Editing a nanobody against an IS150 InsJ-like helix-turn-helix protein

The target was a bacterial protein containing an InsJ-like helix-turn-helix domain, from insertion element IS150: MDKYIVERRARVRLAWFKKHEEIGNISQVCREFGISRKTFYKWWPHYAKEGLAGLKDRSKRPKSHAKTMPKEIEELILKYYATKLATELAN

The starting binder was a nanobody (VHH): EVQLVESGGGLVQPGGSLRLSCAASGGISRSYTMGWFRQAPGKEREFVAAIYMSLGLPAYADSVKGRFTISADNSKNTAYLQMNSLKPEDTAVYYCAKLNYVSYSDWGQGTLVTVSS

The site was largely helical. The binder's CDR1 and CDR2 loops lay against target His20, Glu21 and Trp44, while CDR3 reached target Leu14, Lys18 and the stretch from Tyr47 to Leu52. Residues are numbered sequentially along each chain, not by an antibody scheme. All structures and effects on binding were computed from models of the interface, and none was measured.

The binder with Val102Ile, in CDR3, was predicted to bind about as avidly as the starting design. Both side chains packed against target Leu52, and the backbone hydrogen bond to that residue survived. The extra methylene apparently added little, and valine was retained.

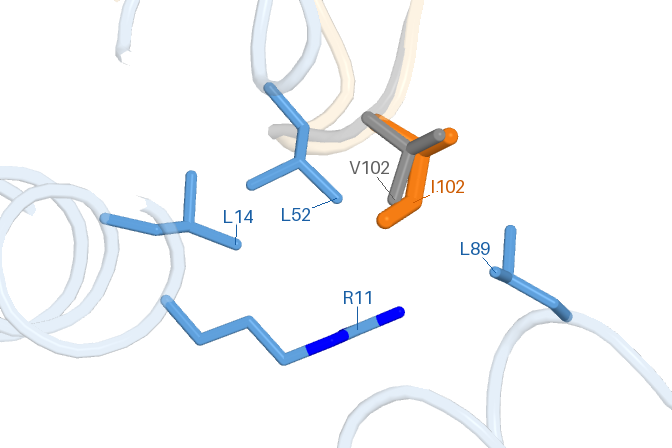
Val102Ile near target Arg11, Leu14, Leu52 and Leu89, with the old side chain gray, the new one orange and target residues blue. Each close-up shows one of several predicted models, with close polar atoms joined by dashes; some don't hold up in repeat predictions, and the text doesn't count them.

The predicted affinity of the Ala50Val variant, in CDR2, came out far behind that of the starting design. Alanine had only grazed target Trp44 and Ala48, and with valine the complex could not be modelled reliably. There was probably too little room for a branched side chain, so alanine stayed.

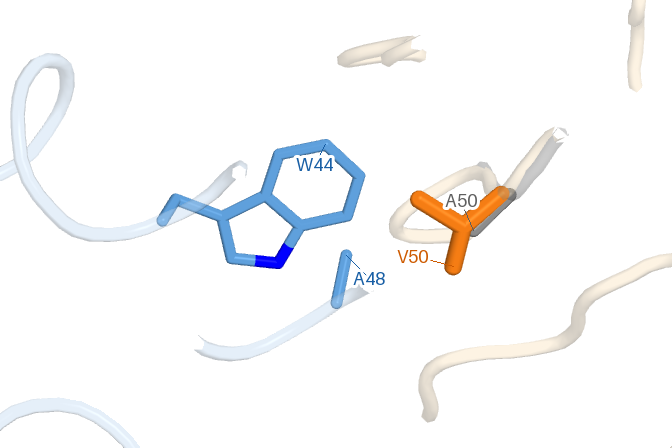
Ala50Val, laid onto the earlier pose, beside target Trp44 and Ala48.

For Tyr104Lys, in CDR3, the prediction was much poorer binding. Tyrosine had rested against target Ala48 and hydrogen-bonded to its backbone, whereas the lysine variant found no convincing orientation. A flexible, charged chain presumably could not replace a rigid ring tipped with a hydroxyl, and the edit was dropped.

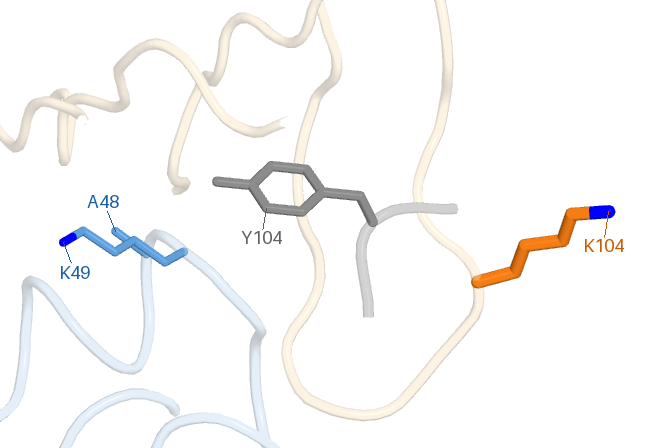
Tyr104Lys, laid onto the earlier pose, beside target Ala48 and Lys49.

The binder bearing Ser31Asn, in CDR1, was expected to engage the target more tightly than the starting design. Both residues packed against target Glu21, although the binder shifted on the site. The larger amide may have suited this polar patch, but no new contact explained the gain. This became the best design so far.

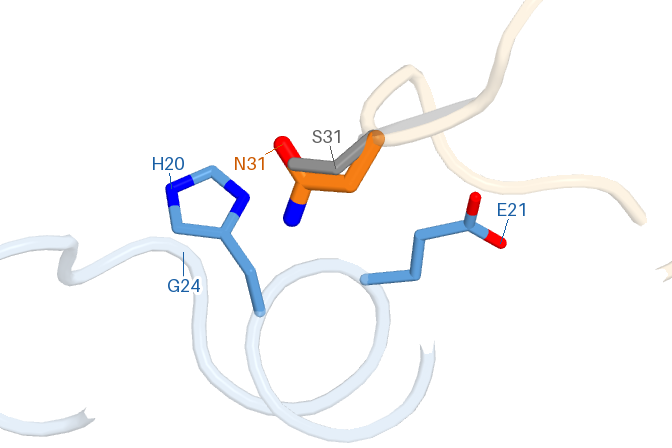
Ser31Asn near target His20, Glu21 and Gly24, with the old binder laid onto the new pose.

With Leu99Ile and Tyr104His together in CDR3, predicted binding fell sharply below that of the best design so far. Leucine had packed against target Tyr47 and Gly51, and tyrosine had held target Ala48. The variant gave no dependable model. Either the altered branching or the smaller ring could have been responsible, and neither edit was kept.

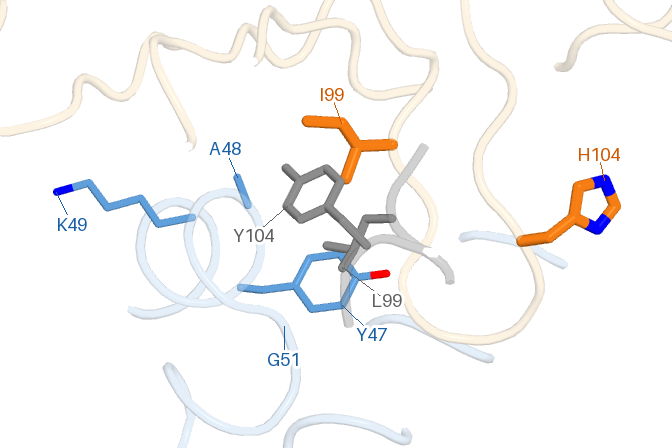
Leu99Ile and Tyr104His with target Tyr47, Ala48, Lys49 and Gly51.

Tyr101Gly, also in CDR3, gave a computed gain over the best design so far. Tyrosine had packed against target Leu14, Lys18 and Glu21 and hydrogen-bonded to Glu21. Glycine gave up all of this, keeping only the backbone hydrogen bond to target Leu52. The contacts alone did not explain the gain, but a freer backbone may have let the loop settle with less strain. Gly101 was carried forward alongside Asn31.

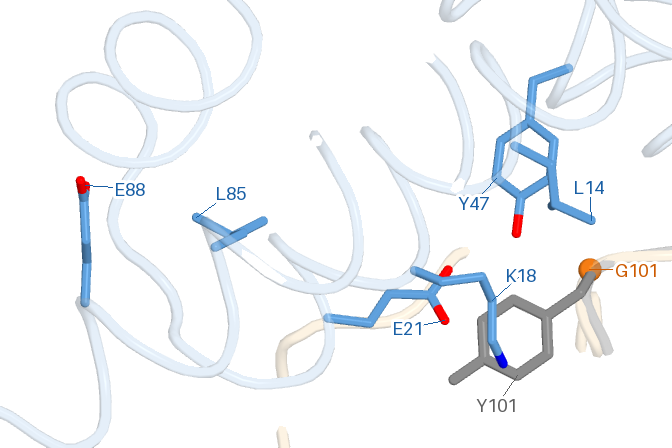
Tyr101Gly with target Leu14, Lys18, Glu21, Tyr47, Leu85 and Glu88.

The binder with Gly101Thr was predicted to bind less avidly than the best design so far. Position 101 traded its backbone bond to target Leu52 for one to target Tyr47. As the binder shifted, its Val102 gained packing against target Leu52 and its Leu99 left target Gly51. The branched side chain may have restricted the loop, and glycine remained.

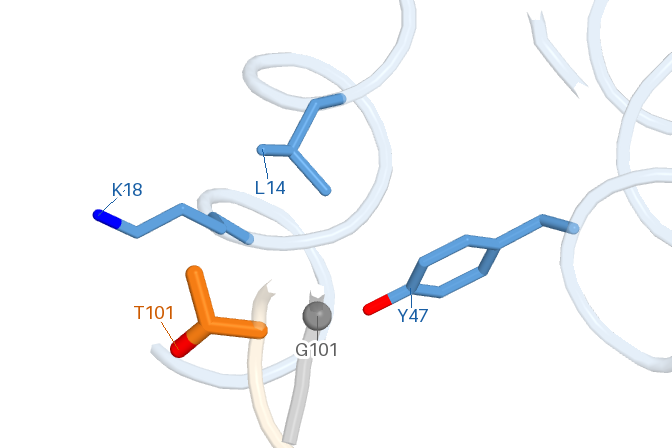
Gly101Thr with target Leu14, Lys18 and Tyr47.

The modelled affinity of the Tyr104Asn variant came out far behind that of the best design so far. No reliable complex emerged, so the edit was discarded. Asparagine can donate a hydrogen bond, but it probably lacked the reach and flat surface that tyrosine had offered target Ala48.

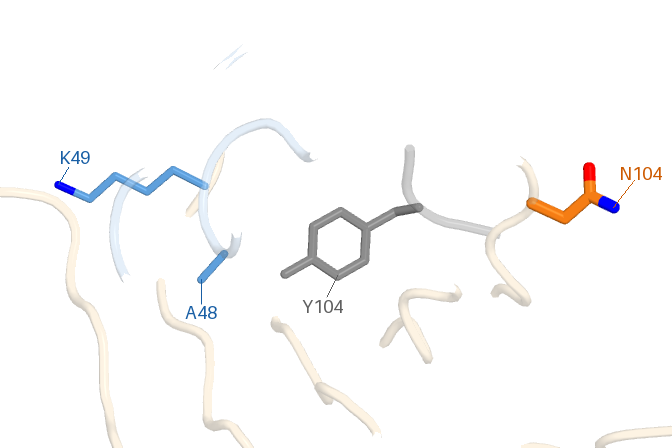
Tyr104Asn, laid onto the earlier pose, beside target Ala48 and Lys49.

For Ile51Glu, in CDR2, the forecast was much poorer binding, and isoleucine was retained. Both residues merely brushed target Trp44, and binder Asn31 even gained a hydrogen bond to the backbone of target Glu21, so the contacts did not account for the loss. This position usually faces the nanobody core, where a charge could unsettle the loop.

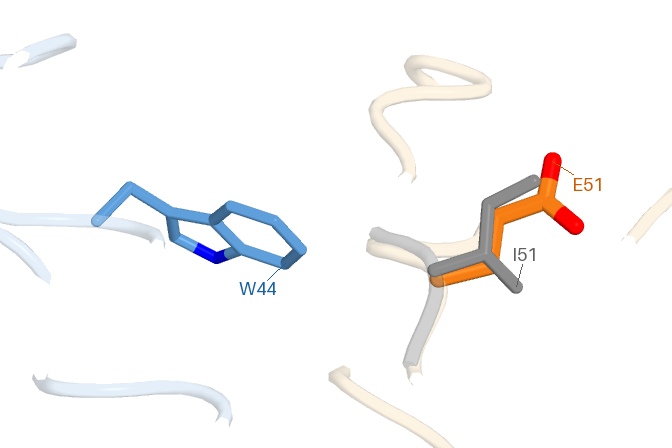
Ile51Glu near target Trp44.

The binder bearing Gly101Ala was expected to engage the target less tightly than the best design so far. As with threonine, the backbone bond moved from target Leu52 to Tyr47, and binder Val102 gained packing against Leu52. Glycine stayed, having now outperformed small, branched and aromatic replacements, which suggested that its backbone freedom mattered more than any side-chain contact here.

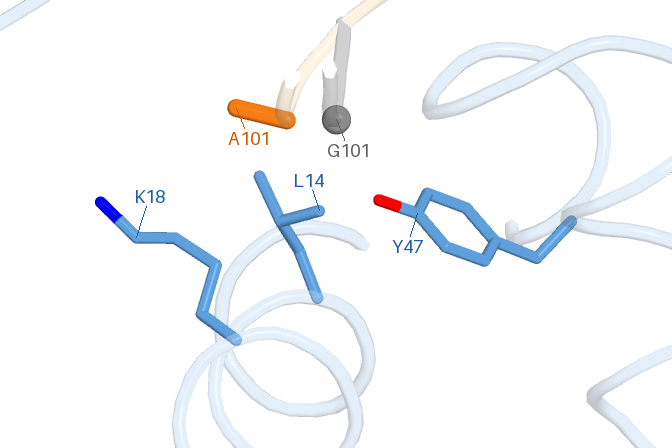
Gly101Ala with target Leu14, Lys18 and Tyr47.

With Tyr104Pro in place, predicted binding fell steeply, and the edit was set aside. Proline, which has neither an aromatic ring nor a hydrogen-bond donor, made no lasting contact with the target. The binder moved, bringing its Leu55 and Leu57 onto target Phe40, while its Thr33 lost both target Ala48 and a hydrogen bond to target Trp44. Tyr104 therefore seemed to help position the whole interface.

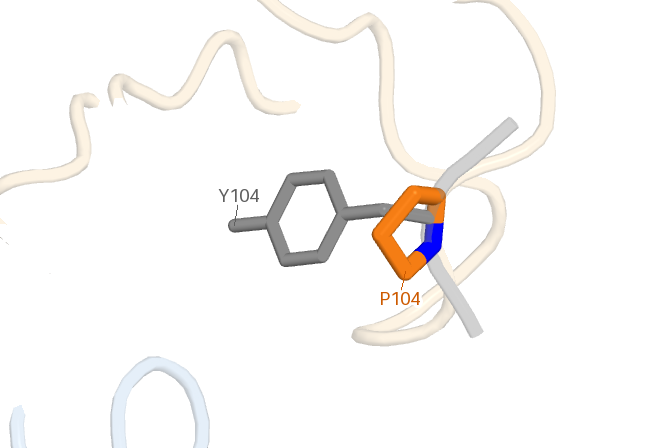
Close-up of Tyr104Pro, with the old binder laid onto the new pose.

Asn31Ser, a reversion, gave a computed loss relative to the best design so far. Packing against target Glu21 gave way to a backbone hydrogen bond, and binder Ser29 and Arg30 picked up contacts around target Glu21 and Glu22. These additions did not explain the loss, but asparagine had now been favored with either tyrosine or glycine at 101, and it was kept.

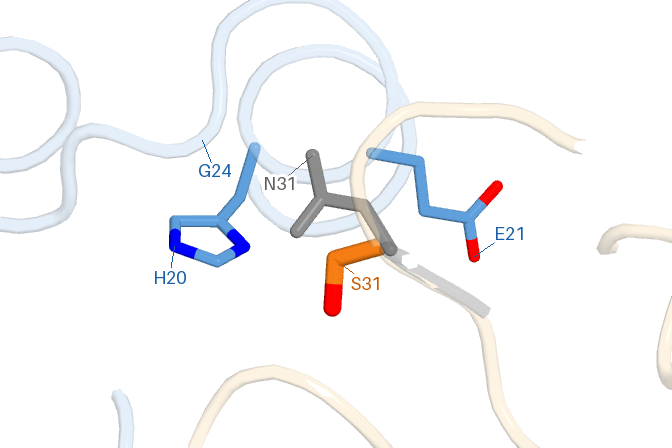
Asn31Ser with target His20, Glu21 and Gly24.

The binder with Tyr52Thr in CDR2 and Tyr104Phe in CDR3 was predicted to bind far less avidly than the best design so far. Tyr52 had spanned target His20, Glu21 and Trp44 and hydrogen-bonded to His20, whereas threonine reached only Trp44. Phenylalanine still packed against target Ala48 but had no hydroxyl to bond to its backbone. The binder shifted, and its Thr33 again lost its bond to target Trp44. The damage could not be apportioned between the edits, and both were dropped.

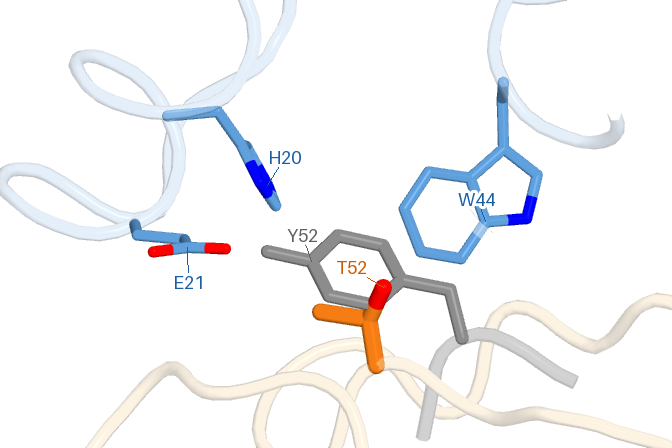
Tyr52Thr with target His20, Glu21 and Trp44.

The predicted affinity of the variant with Pro58Ile in CDR2 and Val102Gly in CDR3 came out ahead of the best design so far. Position 58 only skimmed target Trp44 before and after. Gly102 kept the backbone bond to target Leu52 and added one to target Tyr47, while Gly101 released Leu52. In the shifted complex, binder Asn31 reached target His20 and binder Leu55 reached target Phe40, although binder Thr33 and Leu99 lost some packing. A more pliable CDR3 may have helped, but neither edit was tested alone. Both were carried forward.

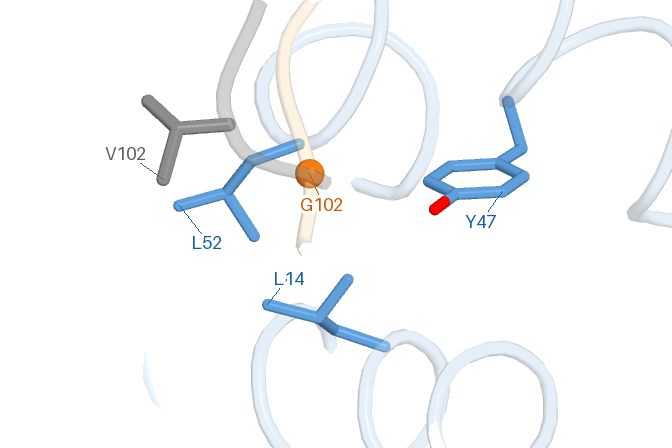
Val102Gly with target Leu14, Tyr47 and Leu52.

For Thr33Ile, in CDR1, the prediction was much poorer binding than with the best design so far. Isoleucine packed against target Trp44 and Tyr47 but could not make threonine's hydrogen bond to Trp44. New contacts elsewhere, including a salt bridge from binder Lys98 to target Glu21, did not compensate. The small hydroxyl-bearing side chain appeared important and was retained.

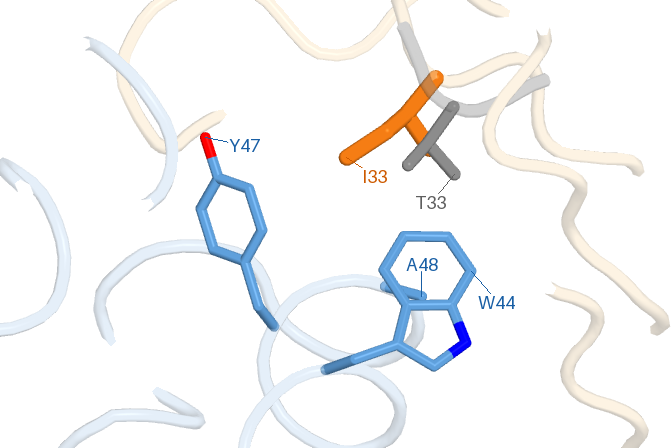
Thr33Ile with target Trp44, Tyr47 and Ala48.

The binder bearing Tyr52Arg was expected to engage the target far less tightly than the best design so far. Arginine preserved the hydrogen bond to target His20 and the packing against His20 and Trp44, and also touched target Glu21. However, binder Thr33 lost its bond to Trp44, binder Asn31 left His20, and binder Leu55 left target Phe40. Tyrosine's rigid ring may have held these neighbors in register, and it stayed.

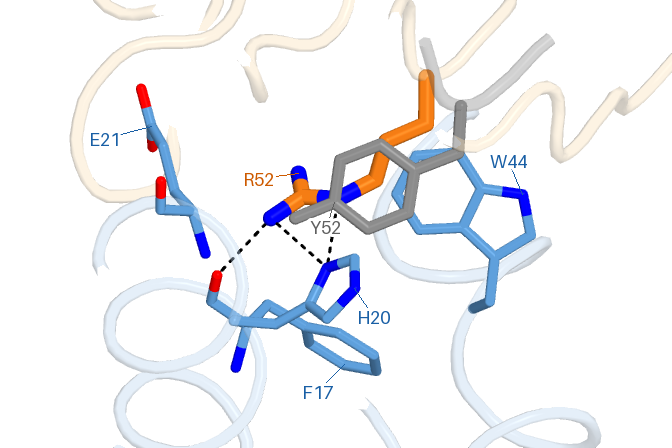
Tyr52Arg with target Phe17, His20, Glu21 and Trp44.

The best design overall combined Ser31Asn, Pro58Ile, Tyr101Gly and Val102Gly. Its interface was modelled with confidence, and it was predicted to bind far better than the start.

Its sequence was: EVQLVESGGGLVQPGGSLRLSCAASGGISRNYTMGWFRQAPGKEREFVAAIYMSLGLIAYADSVKGRFTISADNSKNTAYLQMNSLKPEDTAVYYCAKLNGGSYSDWGQGTLVTVSS

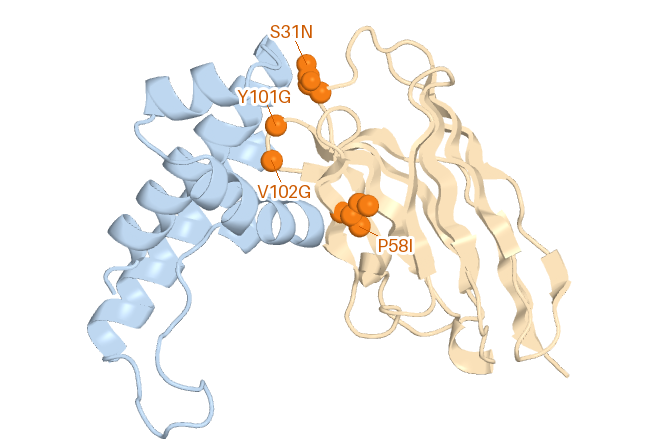
The final complex, with the target pale blue, the binder pale orange and side chains that differ from the start as orange spheres.

The predictions favored a binder that surrounded target Trp44, with a hydrogen-bonding threonine at 33, a small alanine at 50, and nonpolar packing from Leu57 and Ala59. Every design seen to lose the Thr33 hydrogen bond fared much worse in the models. On either side, they favored tyrosines: at 52 to bond to target His20, and at 104 to cover target Ala48 and bond to its backbone. Asparagine suited position 31 beside target His20 and Glu21. Near target Tyr47 and Leu52, the preferred CDR3 relied on Leu99 and backbone hydrogen bonds, with glycine at 101 and, in combination with Ile58, at 102. The predictions argued against added bulk at 33 or 50, a charge at 51, a side chain at 101, and replacing the tyrosine at 52 or 104.